# Mutational analysis of a minibinder against an FeS cluster biogenesis domain-containing protein

The target is an FeS cluster biogenesis domain-containing protein.

Target sequence: MNIRITDEAKAAIHRLEREDKKVIRIRGTMTNSCSIFVDVDLIWDTYNADDVVYEDEHLIVQMDSFTKDYTGDTLKLDYKTTGFSITTPSETLVYGLSIKK

Starting binder sequence: SEEAYRRHRRLMRLLLRILRRFRREGRPSEEGYEEALKIAEDGDADEEVRELARMIVEAFERVIRAQ

Backbone model:
Amino acid sequence: MNIRITDEAKAAIHRLEREDKKVIRIRGTMTNSCSIFVDVDLIWDTYNADDVVYEDEHLIVQMDSFTKDYTGDTLKLDYKTTGFSITTPSETLVYGLSIKK
Amino acid sequence: SEEAYRRHRRLMRLLLRILRRFRREGRPSEEGYEEALKIAEDGDADEEVRELARMIVEAFERVIRAQ
Repeated sequence: MNIRITDEAKAAIHRLEREDKKVIRIRGTMTNSCSIFVDVDLIWDTYNADDVVYEDEHLIVQMDSFTKDYTGDTLKLDYKTTGFSITTPSETLVYGLSIKK
Repeated sequence: SEEAYRRHRRLMRLLLRILRRFRREGRPSEEGYEEALKIAEDGDADEEVRELARMIVEAFERVIRAQ
């Protein structure tokens, strides 16, 4: 899994008032109502060593196997005026995200 | 077993690739529908894989009927 977190995204995360070392999950959820869409969002999370896809001194990003299988092996997490975005080399999966509880 | 685990991951990746294509194109692919149906009826696939395949088949059939 290759994930790039842009300087803009890191700065946006660091502006949020939380612990010095932050844990975020890129979460893929299969909707079960009337469609087969995989909804991708960002949530605050607790550390799970099996799911870590990125780590530095101040940030851990996590994904489970289902979400990695859906997104593919190369992602970019960015921040724009509309919010966070998650991009593959071929498409933008989601944009305008905030980090949910 | 290790062989069953590898089969599970391979089939899961195939099904999720079908879903990504559907999201990207906004319509069911004929190839994706046929493959999902084959997997849904695969007696050697585990239940998690078959259930996802059935969900894909049913969702694609709804879209096809609506057109």

All structures and binding effects described here are computed, not measured.

## Binder helix 1: positions 9 and 19

The first mutant carries R9→Q. The starting design has no reliable docked arrangement, so R9 has no assignable partner. The mutant ranks lower and is discarded. It also fails to dock convincingly, leaving no contacts to explain the difference.

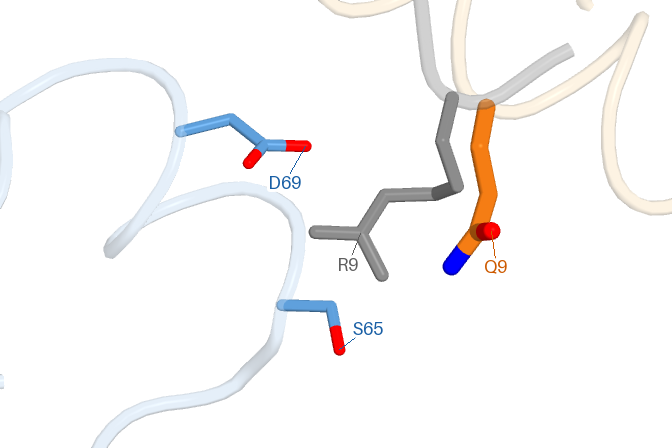
R9→Q near target S65 and D69, with the old side chain in gray, the new one in orange and target residues in blue. Each close-up shows one of several predicted models, with close polar atoms joined by dashes; the description keeps to bonds found in a majority of the models.

L19→A shortens another side chain whose contacts in the starting design are undefined. The predicted effect is positive, and this mutant becomes the working design. The binder now adopts a defined pose, with A19 against target F37. The smaller side chain probably lets the helix settle where leucine obstructs it.

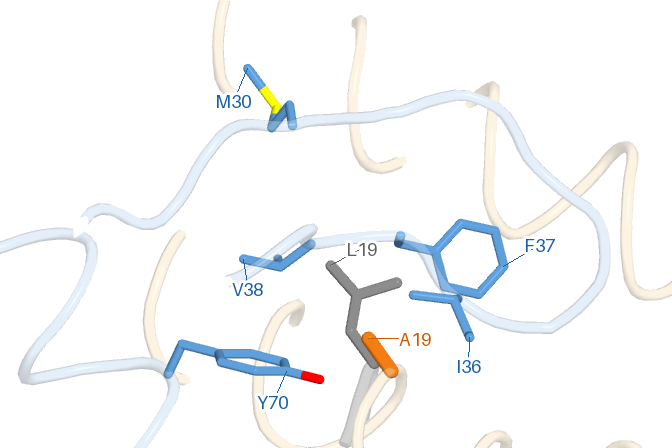
L19→A with target M30, I36, F37, V38 and Y70.

## Binder helix 3 and the target loop around N32

M55→Q replaces a methionine that rests against target T31, N32 and F37. The mutation is computed to be strongly unfavorable. The defined pose is lost, suggesting that a polar amide cannot substitute for methionine's flexible, nonpolar packing despite its similar size.

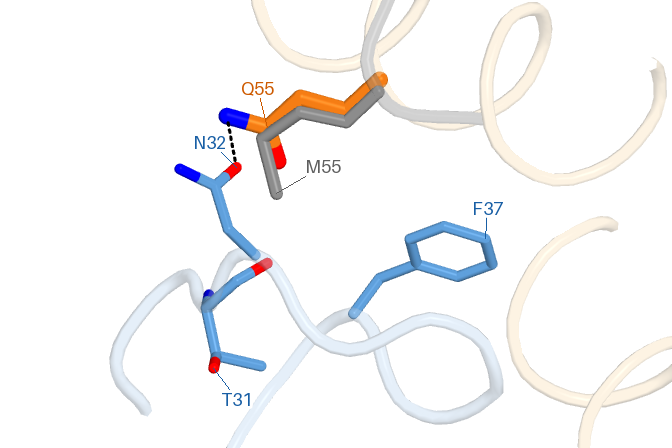
M55→Q with target T31, N32 and F37.

## Binder helix 1 and the target helix around D69

Binder R13 lies against target D69 and forms a salt bridge with it. R13→K leaves the ranking essentially unchanged, and arginine is retained. Lysine still contacts D69 but lacks the salt bridge, so that particular bond appears dispensable.

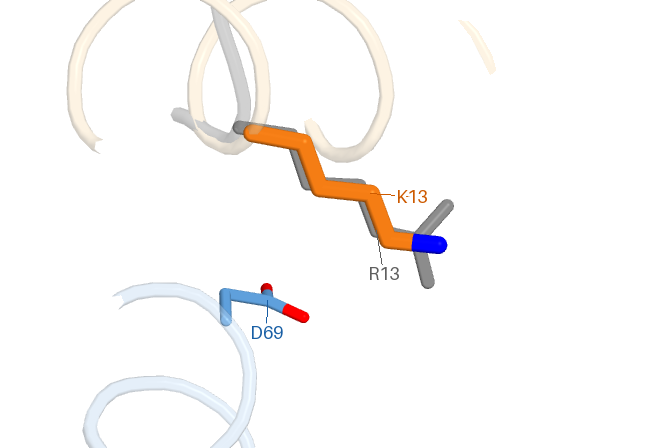
R13→K beside target D69.

L16→E puts an acid in place of a leucine that contacts target F66, D69 and Y70. This mutant is a much poorer predicted binder and has no dependable pose. A likely cause is that the carboxylate would have to shed water beside two aromatic rings while facing the negative charge of D69.

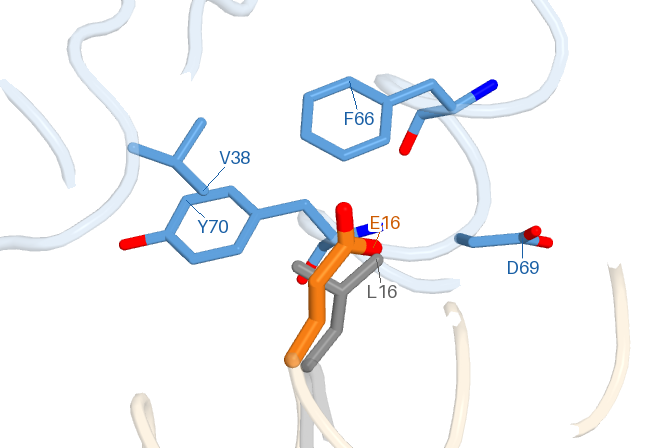
L16→E with target V38, F66, D69 and Y70.

L16→D presents a shorter acid to the same three target residues. It underperforms in silico by a wide margin, so leucine stays. Docking again becomes uncertain, consistent with a site that rejects negative charge at either side-chain length.

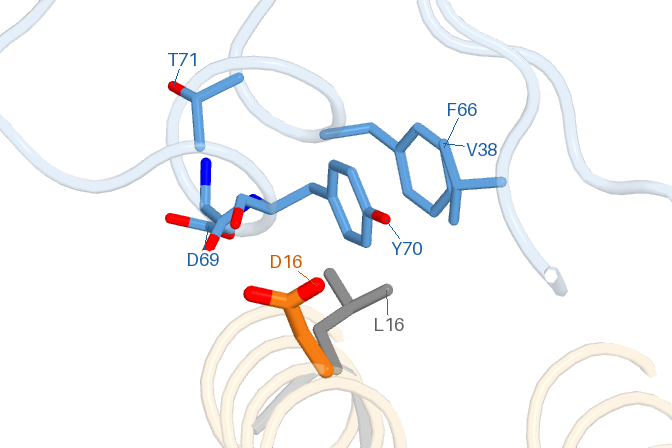
L16→D with target V38, F66, D69, Y70 and T71.

## Contacts around target C34 and Y70

F22→L, in binder helix 1, removes a ring that sits against target S35 and F37. The predicted effect is negative, and the mutant cannot be placed with confidence. Because leucine is also hydrophobic, the loss may reflect a need for the ring's larger, flatter surface.

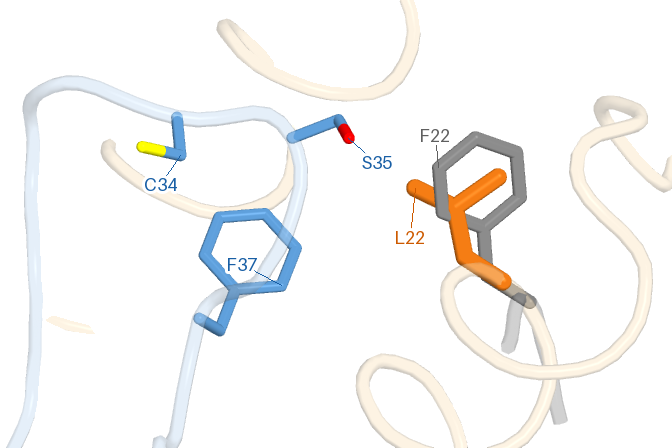
F22→L with target C34, S35 and F37.

In binder helix 3, R62→A truncates an arginine that only grazes target C34. The mutation is computed to be roughly neutral and is not adopted. Alanine makes no persistent contact, which suggests that the original one contributes little.

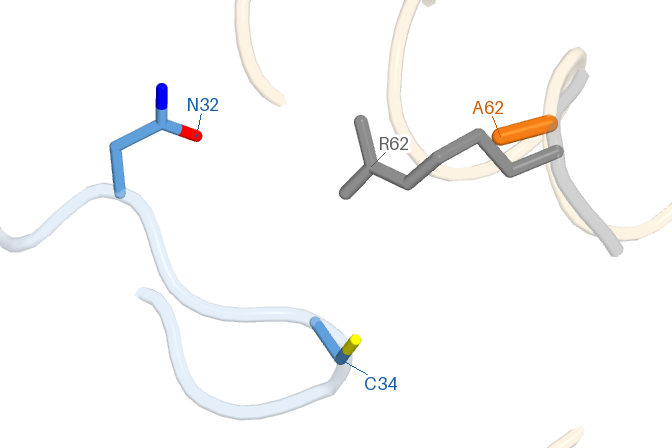
R62→A near target N32 and C34.

R20→D reverses a charge in binder helix 1. The arginine lies against target Y70, hydrogen-bonds to the backbone of Y70 and T71, and forms a salt bridge with E91. The mutant ranks far lower and has no well-defined pose. Aspartate is short, cannot donate those hydrogen bonds and may be repelled by target E91.

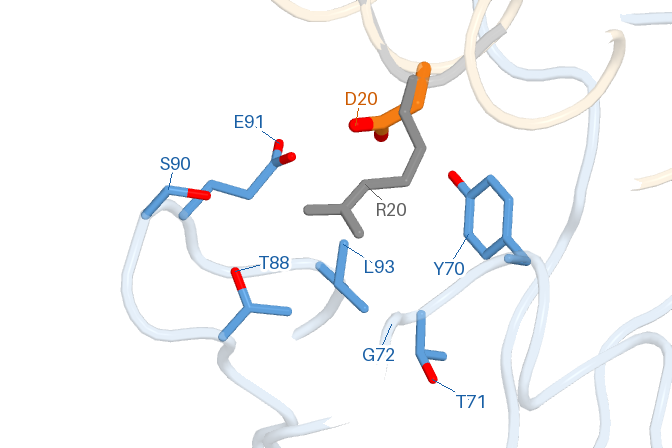
R20→D with target Y70, T71, G72, S90, E91 and L93.

F22→S puts a small polar group where the binder's ring meets target S35 and F37. The result is a poorer predicted binder, and the working design still carries only L19→A. As with leucine, docking becomes unreliable, supporting the inference that aromatic packing matters here.

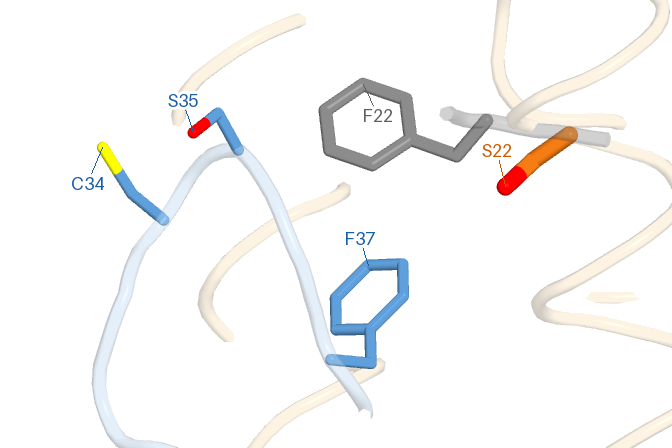
F22→S with target C34, S35 and F37.

## Binder positions 16, 62 and 23

L16→G removes the side chain that contacts target F66, D69 and Y70. The mutation is computed to be strongly favorable and joins L19→A in the working design. Glycine only brushes those residues, and the binder shifts. Binder Y5 gains a hydrogen bond to target D50. Binder R9 trades its salt bridge with target D69 for a hydrogen bond to S65, coming close to the positively charged target K68. Binder R20 loses its hydrogen bonds to the backbone of target Y70 and T71.

Glycine usually costs helix stability, but here the absence of a side chain plausibly lets the binder and target helices fit together better. The acidic mutants therefore probably suffer from the charge they add more than from the leucine they lose.

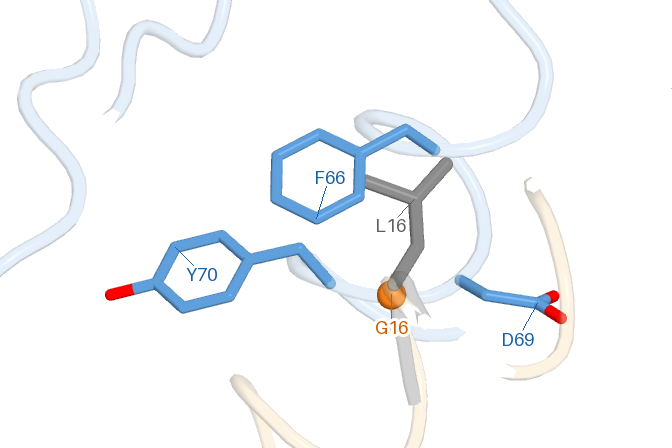
L16→G with target F66, D69 and Y70.

In the shifted pose, binder R62 touches target N32 and hydrogen-bonds to its backbone. The R62→V mutant ranks about the same and is not carried forward. Valine has no lasting contact with the target, so even a hydrogen bond from this position seems to add little.

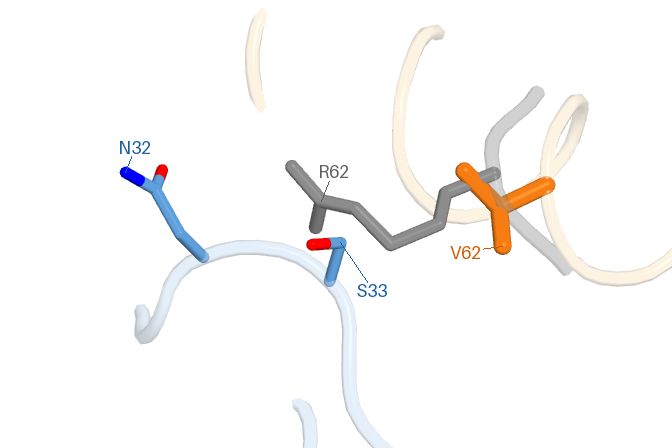
R62→V near target N32 and S33.

R23→M alters a helix 1 arginine that contacts target Y70 and L93, hydrogen-bonds to the Y70 backbone and pairs with the charge of E91. The predicted effect is strongly negative. Methionine keeps only the packing against Y70, and a new contact between binder I56 and target I36 does not compensate. Arginine's charged, hydrogen-bonding tip is probably what a long nonpolar chain fails to replace.

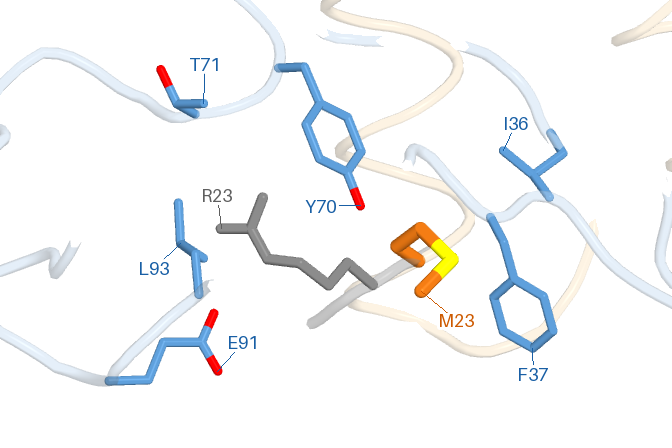
R23→M with target I36, F37, Y70, T71, E91 and L93.

G16→I adds a branched side chain where glycine lightly touches target F66, D69 and Y70. The mutant ranks far below the working design. Isoleucine presses against all three, and the pose shifts again. Binder R9 regains its salt bridge with target D69 and binder R20 its backbone hydrogen bonds, while the hydrogen bonds to target D50 and S65 disappear. This resembles the arrangement with leucine, suggesting that bulk at position 16 forces a less favorable fit despite making more local contact.

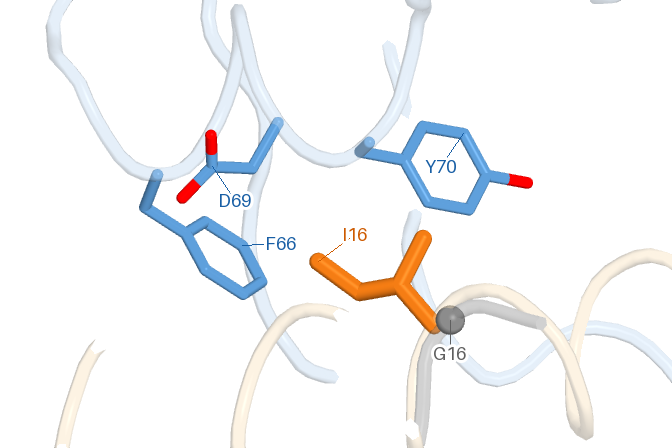
G16→I with target F66, D69 and Y70.

## Binder helix 1 near target S65

R9→E reverses the charge of a residue that hydrogen-bonds to target S65 and lies near target K68. The mutant outperforms the working design in silico and replaces it. Glutamate keeps the bond to S65, although binder Y5 loses its bond to target D50. Relief of repulsion from K68 is the likely benefit. Glutamine also removes the positive charge, but the R9→Q result comes from a design with no established pose beside K68.

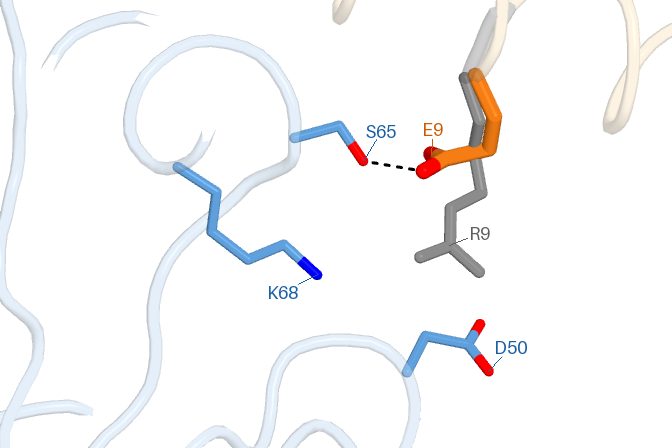
R9→E with target D50, S65 and K68.

R13→L substitutes a hydrophobic residue for an arginine that now rests against target D69 without a salt bridge. The mutation is computed to be highly unfavorable and is discarded. Leucine touches target S65 and D69, but binder R17 loses its packing against D69. Given the earlier tolerance of lysine, a long, positively charged side chain seems to suit this acidic surface.

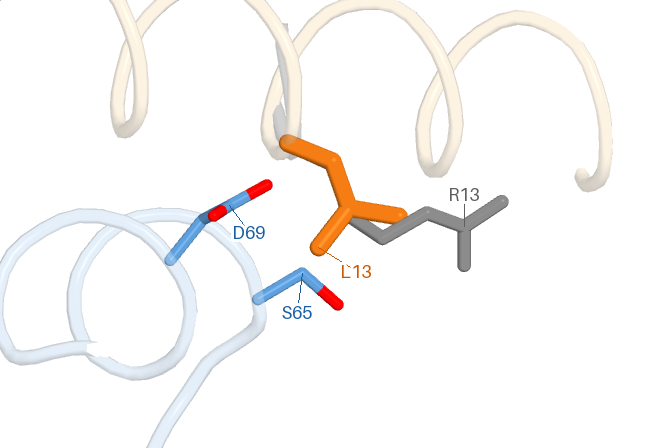
R13→L with target S65 and D69.

## The complete interface

The best design overall is R9→E/L16→G/L19→A. It is a far better predicted binder than the starting design, and its interface is modelled with confidence.

Final binder sequence: SEEAYRRHERLMRLLGRIARRFRREGRPSEEGYEEALKIAEDGDADEEVRELARMIVEAFERVIRAQ

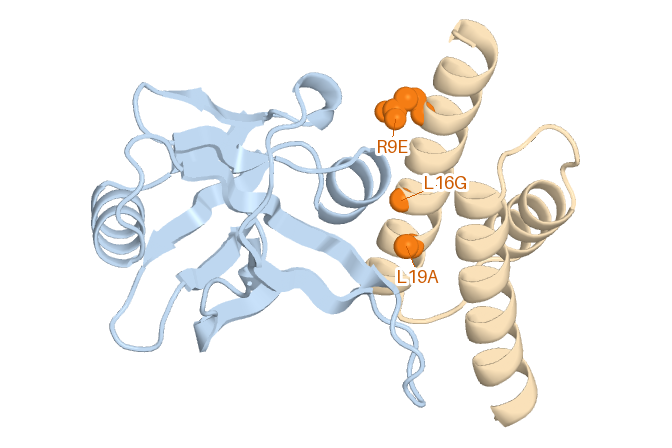
The final complex, with the target in pale blue, the binder in pale orange and side chains that differ from the start as orange spheres.

The predictions favor a binder whose helix 1 presents very small residues, G16 and A19, to target F66 and Y70, with binder M12 and L15 adding nonpolar contact to F66. Long basic side chains border this patch: binder R13 and R17 meet target D69, binder R20 lies against target Y70 and G72, and binder R23 links the target's Y70 backbone to E91. At binder position 9, near target S65 and K68, glutamate is preferred to arginine.

A hydrophobic patch completes the modelled interface. Binder F22, A59 and F60 cover target I36, while binder L52, M55 and I56 gather around target M30. Only positions 22 and 55 are tested in this group, and they favor phenylalanine and methionine, respectively. Binder position 62 appears tolerant of substitution.

On the binder, the predictions argue against bulk or negative charge at 16, leucine at 13 or 19, aspartate at 20, loss of the ring at 22, methionine in place of arginine at 23, and a polar amide at 55.